# An antibody Fv against a DUF4279 domain-containing protein

## The starting interface

The starting design was an antibody Fv that set loops from both chains against a DUF4279 domain-containing protein from Pseudomonadota. All structures were predicted and every outcome was inferred from them, with nothing measured. Residues are numbered sequentially along each chain, not by an antibody convention.

Target sequence: MESYIELSVISSILCSDEIVNFLGMPADKNWNTGDKIENTIMVEKESGWLIKSKKIKNVELDIQINSIINRIKGIEYKFKEISTLNETDVQLSAVIYYEEEPPLFFKKEIITWLSEIGASVDIDLYAI

Starting design: VH: EVQLLESGGGLVQPGGSLRLSCAASGFTVSDYAMNWVRQAPGKGLEWVSSISSRRGRTYYADSVKGRFTISRDNSKNTLYLQMNSLRAEDTAVYYCAGQQGRGGMSVWGQGTTVTVSS VL: DIQMTQSPSSLSASVGDRVTITCRSSQRILNVLNWYQQKPGKAPKLLIFVASTLQSGVPSRFRGSGSETDFTLTISGLQPEDSATYYCQQSYKQPTTFGGGTKVEIK

Predicted complex (target, then binder):
Amino acid sequence: MESYIELSVISSILCSDEIVNFLGMPADKNWNTGDKIENTIMVEKESGWLIKSKKIKNVELDIQINSIINRIKGIEYKFKEISTLNETDVQLSAVIYYEEEPPLFFKKEIITWLSEIGASVDIDLYAI
Amino acid sequence: EVQLLESGGGLVQPGGSLRLSCAASGFTVSDYAMNWVRQAPGKGLEWVSSISSRRGRTYYADSVKGRFTISRDNSKNTLYLQMNSLRAEDTAVYYCAGQQGRGGMSVWGQGTTVTVSS
Amino acid sequence: DIQMTQSPSSLSASVGDRVTITCRSSQRILNVLNWYQQKPGKAPKLLIFVASTLQSGVPSRFRGSGSETDFTLTISGLQPEDSATYYCQQSYKQPTTFGGGTKVEIK
Repeated sequence: MESYIELSVISSILCSDEIVNFLGMPADKNWNTGDKIENTIMVEKESGWLIKSKKIKNVELDIQINSIINRIKGIEYKFKEISTLNETDVQLSAVIYYEEEPPLFFKKEIITWLSEIGASVDIDLYAI
Repeated sequence: EVQLLESGGGLVQPGGSLRLSCAASGFTVSDYAMNWVRQAPGKGLEWVSSISSRRGRTYYADSVKGRFTISRDNSKNTLYLQMNSLRAEDTAVYYCAGQQGRGGMSVWGQGTTVTVSS
Repeated sequence: DIQMTQSPSSLSASVGDRVTITCRSSQRILNVLNWYQQKPGKAPKLLIFVASTLQSGVPSRFRGSGSETDFTLTISGLQPEDSATYYCQQSYKQPTTFGGGTKVEIK
């Protein structure tokens, strides 16, 4: 099993530089509305800002999520605030590549943290 | 050419229900943040409800929360406002309006009139 | 919620005059502020978005300016067809909110 976690802010009213300025934190990856999506004929419909955990084999999802929690410690309120802007969403994405179906479990502390930052959760499962 | 057409207004007694429709042509409703905006006789514009473009998150004015429900049917390219437990203060012209990205509400319907009285 | 305070509530001016309408937000909204014109019995019409960008087909005598909390709509060379009510609206944060309106009458 190989997995990583992404925390993203996606907006159609802010560009990526405005998201960086709002959060006071640079992105690992960013894009703007109208940017070409690599290896496609499509363009980005929204601007984005994301940070991600290291891609690691055979590590529990909780450890990956905690690495993101630690990266934004002290600025959780900024994510909650930005999630209230028009057409702006905060999302935690778990990307999981597996051979045998992994258990998906979120501790109460993680669910509380997700609520504190105004985030939704997306889980992408890929059988290998 | 982009257009919005509201329907479903009328006279209703207090406590009654009504469903407004807003049919879109020339654009896809899910690509826009769609809004209901109302105007009571002789008053200014009041935002009522929104549904966000891609994710369909819904928002309501405090005055209507719990009584009104915004929704959209992408197969019919139509926005709805279900209005329950209607009150006299809900009497207004109801407009639907579309906003794309950072722009303003660039597309408006003609409005449909809702009158709540005994 | 972000309150939008619009002033004046009404004004009367002559054709050819320069009129100014102000809009103040209770919080910083960058430049995500829109201006609308509404004539009696008609739907509102978008004039200006992102504080200063003219909507297509709007006469150049309309000008928007400002950012953050203080915004201005200016009509230079007022025309008879400009008799209407004007609204500002922030679309930065939910819930989106309108100003109280400014009624412009021609003397």

The heavy chain faced mainly acidic residues. In CDR-H2, S53 hydrogen-bonded to target E87, R54 formed a salt bridge with target E46, and R55 and R57 paired with target D89. Heavy-chain A33 rested against target E87, while R102 in CDR-H3 held the target's S12–I13 loop and reached its E18. Light-chain residues 91–94, in CDR-L3, ran along target T84, L85 and N86, anchored by backbone hydrogen bonds.

Each mutant was built from the best design so far, the incumbent, and compared with it.

## CDR-H2 and the light-chain loops

The first mutant combined heavy-chain R54K with light-chain S91N and scored below the starting design. Heavy-chain K54 still lay against target E46 but lacked the arginine's salt bridge. Light-chain N91 kept the backbone hydrogen bond to target N86 and added another bond to that residue. The lost charge pair may have outweighed this gain, although the swaps were not tested apart. The starting design remained the incumbent.

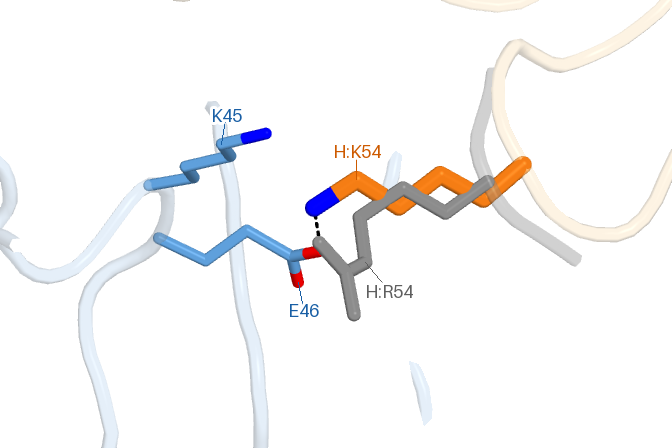
Heavy-chain R54K near target K45 and E46, with the old side chain in gray, the new one in orange and target residues in blue. The close-ups each come from a single predicted structure, whose polar contacts are dashed; the text counts only contacts that most of the models share.

Light-chain L30F and Q94P together gave a mutant that was more likely to bind, by the model. In CDR-L1, the leucine had only grazed target L14 and E18, whereas the phenylalanine lay against L14, E18, N21 and F22. A broad aromatic ring plausibly covered this partly hydrophobic patch better.

Proline has no backbone NH to donate, and light-chain P94 gave up the glutamine's hydrogen bonds to target T84 and N86 while still touching N86. Elsewhere, heavy-chain R57 gained a hydrogen bond to the backbone of target S83, and light-chain R28 gained one to target N21. Credit could not be divided between the swaps, and both were carried forward.

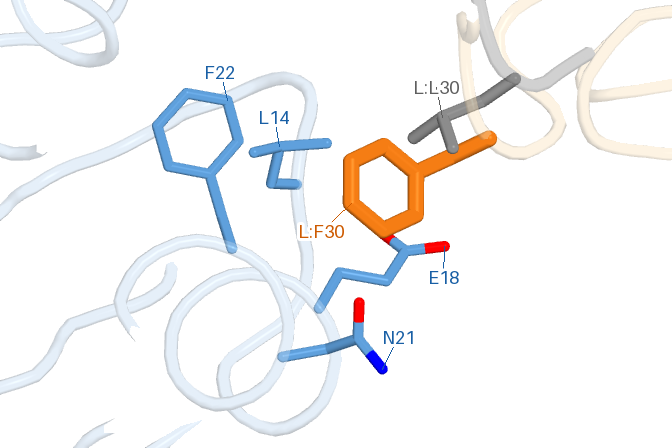
Light-chain L30F with target L14, E18, N21 and F22.

With light-chain Y92E alone, the design scored far below the incumbent. The tyrosine had rested on target L14 and L85. Glutamate preserved the backbone hydrogen bonding with target N86 but touched neither leucine. Light-chain R28 also lost its bond to target N21, and light-chain K93 left target T84. The backbone link was evidently not enough, and a carboxylate probably made a poor cover for these nonpolar side chains.

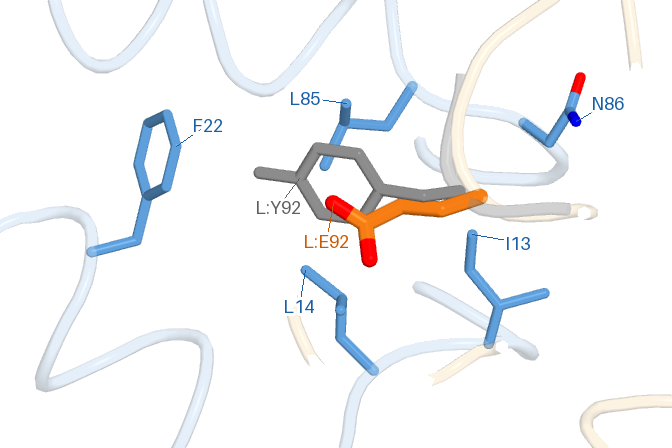
Light-chain Y92E with target I13, L14, F22, L85 and N86.

The next mutant joined heavy-chain G101R to light-chain V32I, Y92N and P94I, and the model judged it far less likely to bind. In the incumbent, heavy-chain G101 had skirted target S12 and I13. Light-chain V32 had touched target I13, Y92 had covered the target's two leucines, and P94 had met its N86. The mutant could not be placed reliably on the target, so there were no new contacts to interpret. A polar residue at light-chain 92 was one suspect, but any of the swaps could have contributed.

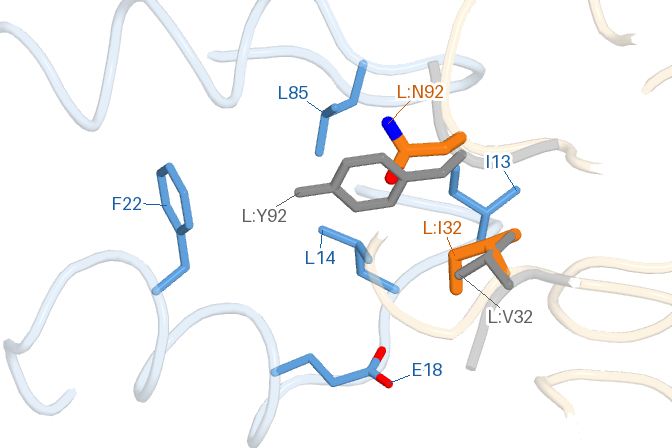
Light-chain Y92N and V32I with target I13, L14, E18, F22 and L85.

## The target's loops and the strand around D89

Heavy-chain S53N paired with heavy-chain R102L fell far below the incumbent. The serine had bonded to target E87 through both backbone and side chain. The arginine had bonded to the backbone of target S12 and I13 and formed a salt bridge with E18. Leucine could not supply that charge, and asparagine might have fitted poorly in the serine's space. These explanations remained tentative because the prediction settled on no dependable arrangement of the complex.

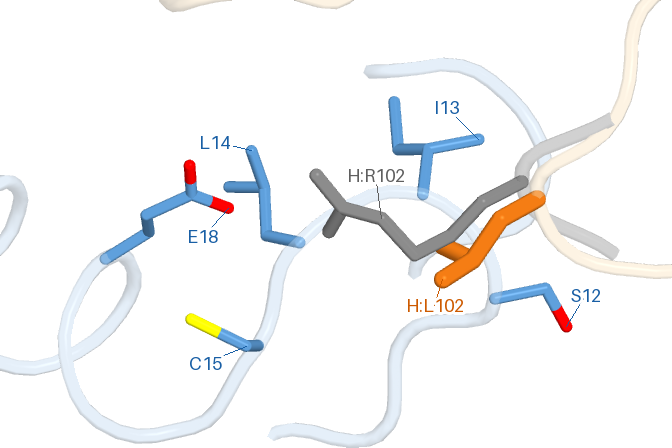
Heavy-chain R102L with target S12, I13, L14, C15 and E18.

A mutant carrying light-chain N31K, Y92S, K93I and T96I was also much less likely to bind, by the model. Light-chain S92 kept the backbone link to target N86 but left target L14 and L85. Light-chain I93 only brushed target L85, where the lysine had leaned on both T84 and L85. Light-chain K31 lost the asparagine's faint touch on target E18, and I96 was as marginal at target N86 as the threonine had been.

Heavy-chain R57 gained a bond to the backbone of target T88, and light-chain F30 reached target L85. However, heavy-chain R54 lost a salt bridge it had by then formed with target D89, and the bonds from heavy-chain R55 to target Q91 and light-chain R28 to target N21 disappeared. Thinner nonpolar contact from CDR-L3 was a plausible contributor.

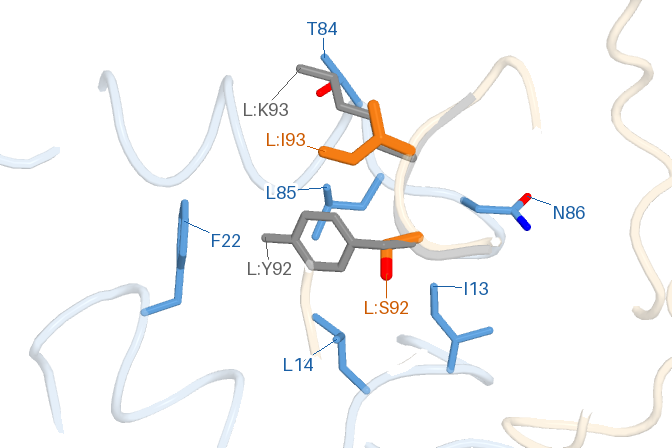
Light-chain Y92S and K93I with target I13, L14, F22, T84, L85 and N86.

The lone swap heavy-chain R55K scored about level with the incumbent. Lysine retained the hydrogen bonds to target Q91 and S120, and lay against target D89 without the arginine's salt bridge. That particular bridge therefore seemed dispensable, at least while a long, positive side chain stayed near the acid. The swap was not adopted from this mutant.

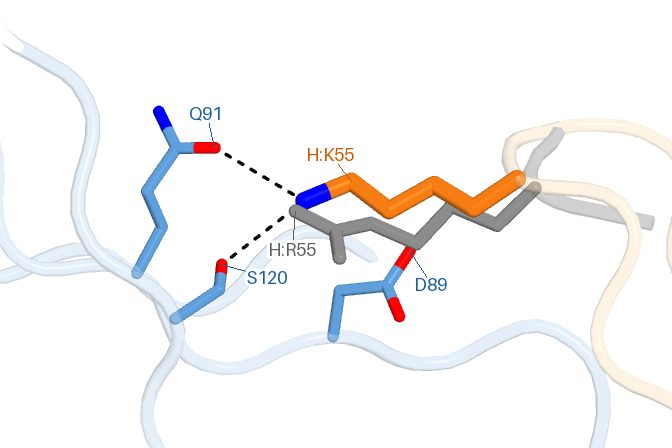
Heavy-chain R55K with target D89, Q91 and S120.

Heavy-chain A33L, in CDR-H1, lifted the design above the incumbent. Alanine had reached only target E87, while leucine touched both N86 and E87. Even polar residues offer carbon surface to rest against, and the larger side chain probably filled spare room beside this loop. As the only swap, it could be credited with the gain, and it was kept.

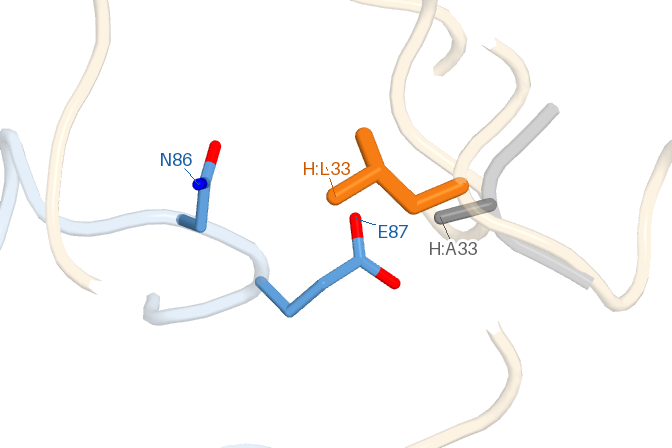
Heavy-chain A33L with target N86 and E87.

## The surfaces around target L14 and E87

Tryptophan was introduced twice, as heavy-chain R54W and light-chain Y92W, and the mutant scored far below the incumbent. Heavy-chain W54 lay against target K45 and E46, abandoning the arginine's contact with I10 and salt bridge with D89. Light-chain W92 kept the tyrosine's contacts and added target I13 and F22.

Heavy-chain R55 now paired with target E46 and leaned on D89, but lost its bond to Q91. Heavy-chain R102 lost its backbone bond with target S12, and light-chain R28 its bond to target N21. The bulky rings may have disturbed neighboring polar contacts, or the missing charge may have dominated. In either case, wider contact at light-chain 92 did not rescue the pair.

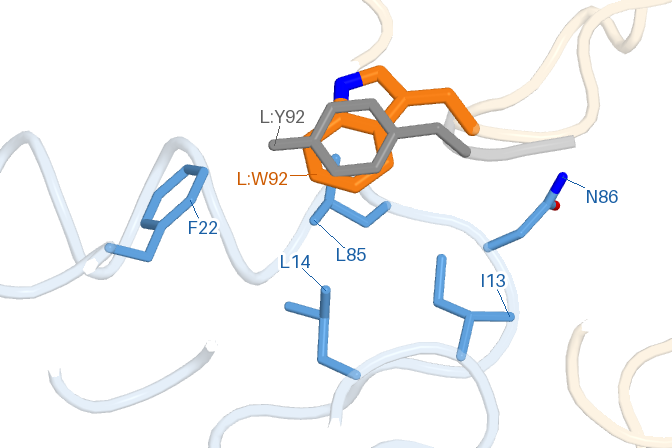
Light-chain Y92W with target I13, L14, F22, L85 and N86.

The model rated heavy-chain L33K with heavy-chain G101R far less likely to bind. The lysine traded leucine's close fit against target N86 and E87 for a hydrogen bond to N86. The arginine pressed against target S12, which glycine had scarcely reached. Meanwhile, heavy-chain S53 lost its bonds to target E87, and light-chain Y92 slipped off target L14. Although the target was acidic nearby, adding these long cations appeared to unsettle the existing fit.

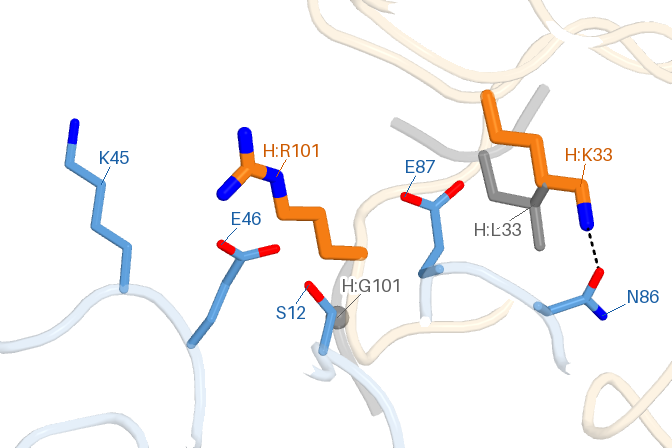
Heavy-chain L33K and G101R with target S12, K45, E46, N86 and E87.

Heavy-chain S53R, R55S and R102F, together with light-chain T96D, scored below the incumbent. Heavy-chain R53 kept the backbone bond to target E87 and gained salt bridges with E46 and E87 and a hydrogen bond to S12. Light-chain D96 bonded to target N86, which threonine had hardly reached.

Against these gains, heavy-chain S55 lost the bonds to target D89 and Q91. Heavy-chain F102 lay on target S12 and I13 and kept the S12 backbone link, but lacked the bonds to E18 and the I13 backbone. Heavy-chain L33 also left target N86, and light-chain Y92 left target L14. The new polar contacts apparently did not make up for those removed.

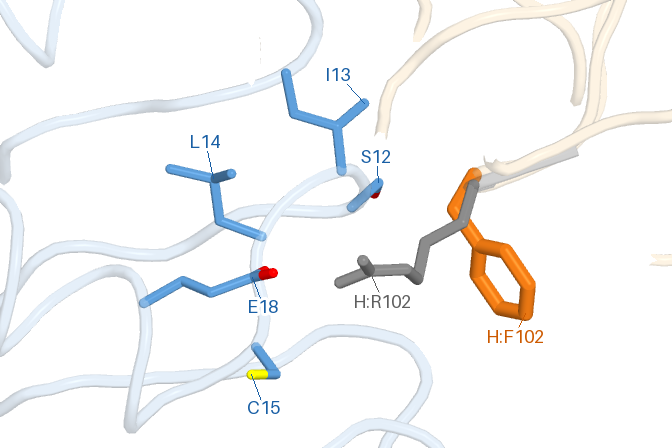
Heavy-chain R102F with target S12, I13, L14, C15 and E18.

## Light-chain contacts and CDR-H3

Heavy-chain R55K returned alongside light-chain V32I, Y92L and T96S, and this mutant scored above the incumbent. Light-chain L92 preserved the tyrosine's contacts with target L14 and L85 and the backbone link to N86, so an aromatic ring was not required. Light-chain I32 touched target I13 as valine had, and S96 formed a hydrogen bond to target N86. Heavy-chain K55 rested on target D89 and bonded to S120, replacing the arginine's bonds to D89 and Q91.

Since R55K alone had made little difference earlier, the gain probably involved the light-chain swaps, though none was isolated. All four were carried forward.

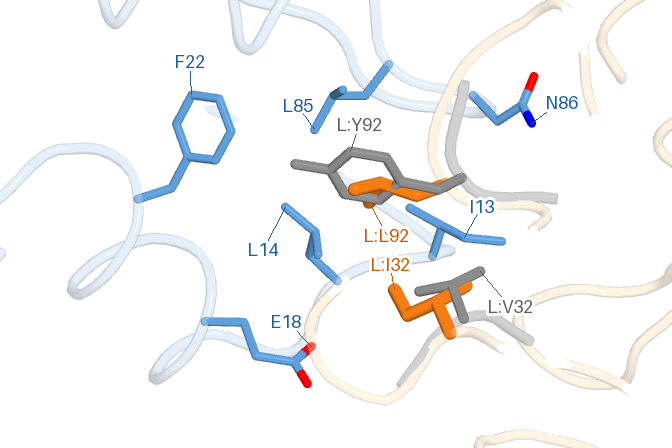
Light-chain Y92L and V32I with target I13, L14, E18, F22, L85 and N86.

Heavy-chain K55T and R102T left the design less likely to bind, by the model. Heavy-chain T55 scarcely reached target D89 and lost the bond to S120. Heavy-chain T102 retained only the contact with target I13, without the backbone bonds or the salt bridge to E18. Threonine probably lacked the reach and charge that these acidic sites favored.

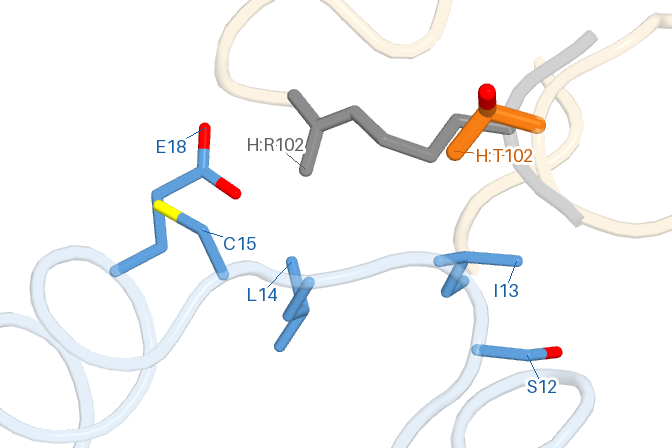
Heavy-chain R102T with target S12, I13, L14, C15 and E18.

Combining heavy-chain R102K with light-chain I32N produced a mutant that scored below the incumbent. Lysine kept the backbone link to target S12 and the contact with I13, but bonded to neither E18 nor the I13 backbone. Arginine's branched guanidinium group can engage several partners, which may explain why charge alone did not reproduce its contacts. Light-chain N32 only skimmed target I13 and L14, and light-chain L92 lost target L14, so poorer nonpolar contact could equally have mattered.

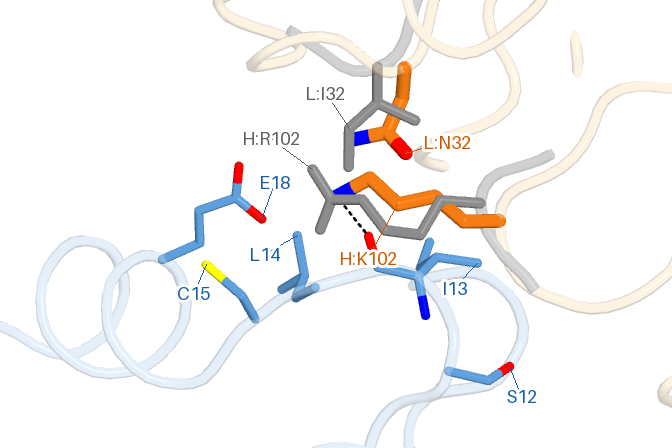
Heavy-chain R102K and light-chain I32N with target S12, I13, L14, C15 and E18.

By itself, light-chain S96H made binding far less likely in the model. Histidine still hydrogen-bonded to target N86 and also pressed against it, but light-chain L92 came away from target L14. The ring may have crowded the site and shifted CDR-L3, although the contacts did not fully explain so large a drop.

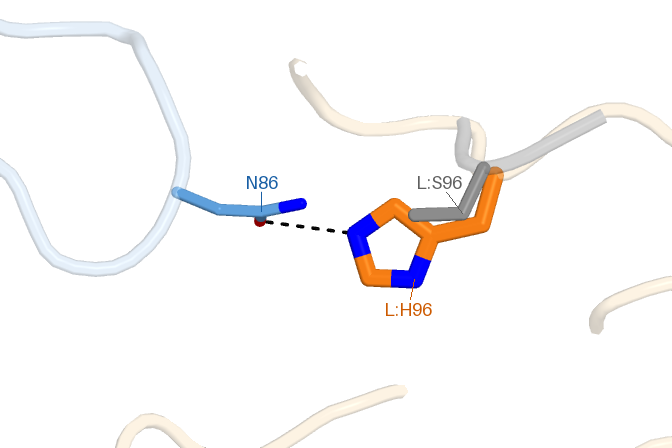
Light-chain S96H with target N86.

The mutant with light-chain F30A and L92F scored below the incumbent. Alanine made no lasting contact where phenylalanine had covered target L14, E18, N21 and F22. Light-chain F92 held target L85 and the N86 backbone but missed L14. Light-chain K93 regained target T84, while light-chain R28 lost target N21 and I32 lost target I13. A ring at light-chain 92 apparently could not stand in for the one at 30.

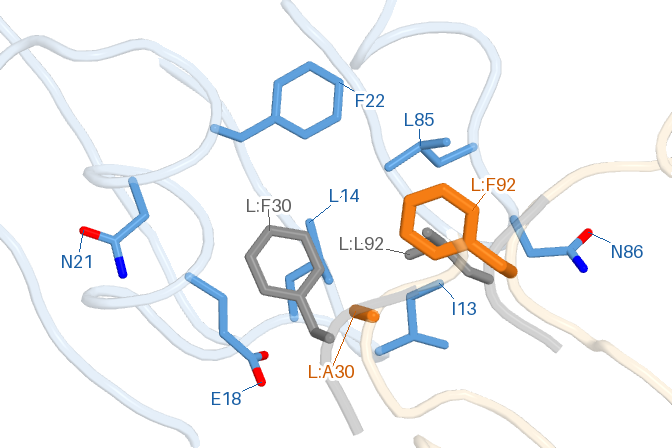
Light-chain L92F and F30A with target I13, L14, E18, N21, F22, L85 and N86.

## The complete interface

The best design overall carried heavy-chain A33L and R55K with light-chain L30F, V32I, Y92L, Q94P and T96S. It scored far above the starting design, and its interface was predicted with confidence.

Final design: VH: EVQLLESGGGLVQPGGSLRLSCAASGFTVSDYLMNWVRQAPGKGLEWVSSISSRKGRTYYADSVKGRFTISRDNSKNTLYLQMNSLRAEDTAVYYCAGQQGRGGMSVWGQGTTVTVSS VL: DIQMTQSPSSLSASVGDRVTITCRSSQRIFNILNWYQQKPGKAPKLLIFVASTLQSGVPSRFRGSGSETDFTLTISGLQPEDSATYYCQQSLKPPSTFGGGTKVEIK

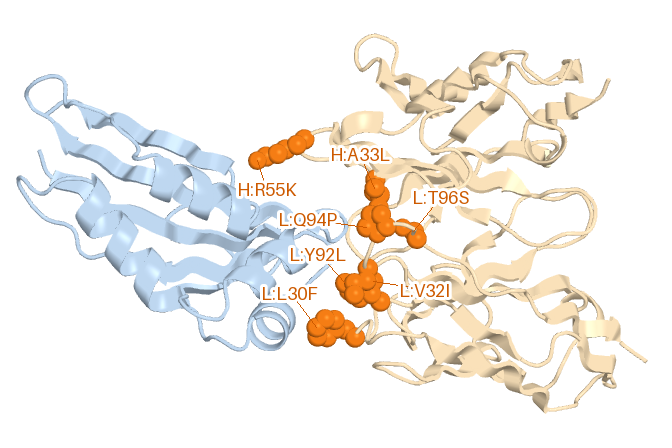
The whole final complex, with the target in pale blue, the binder in pale orange and side chains that differ from the start as orange spheres.

## What the target wants from a binder

The predictions favored nonpolar cover from the light chain: phenylalanine at 30 over target L14 and F22, valine or isoleucine at 32 against target I13, and leucine or tyrosine at 92 across target L14 and L85. At target N86, they favored backbone bonds from light-chain 91 and 92 and a small hydrogen-bonding residue such as serine at 96, with proline accepted at 94.

On the heavy chain, they favored leucine at 33 and serine at 53 beside target E87. Arginine suited heavy-chain 54, facing target E46 and D89, and 102, spanning the target's S12–I13 backbone and E18. Either arginine or lysine served at heavy-chain 55.

The clearest swaps to avoid, each tested alone, were glutamate at light-chain 92 and histidine at light-chain 96. Combined mutants also argued, less directly, against other polar residues at light-chain 92, arginine at heavy-chain 101, and any replacement tried for heavy-chain R54 or R102. Extra contacts tended not to help the predicted binding when established ones were lost in exchange.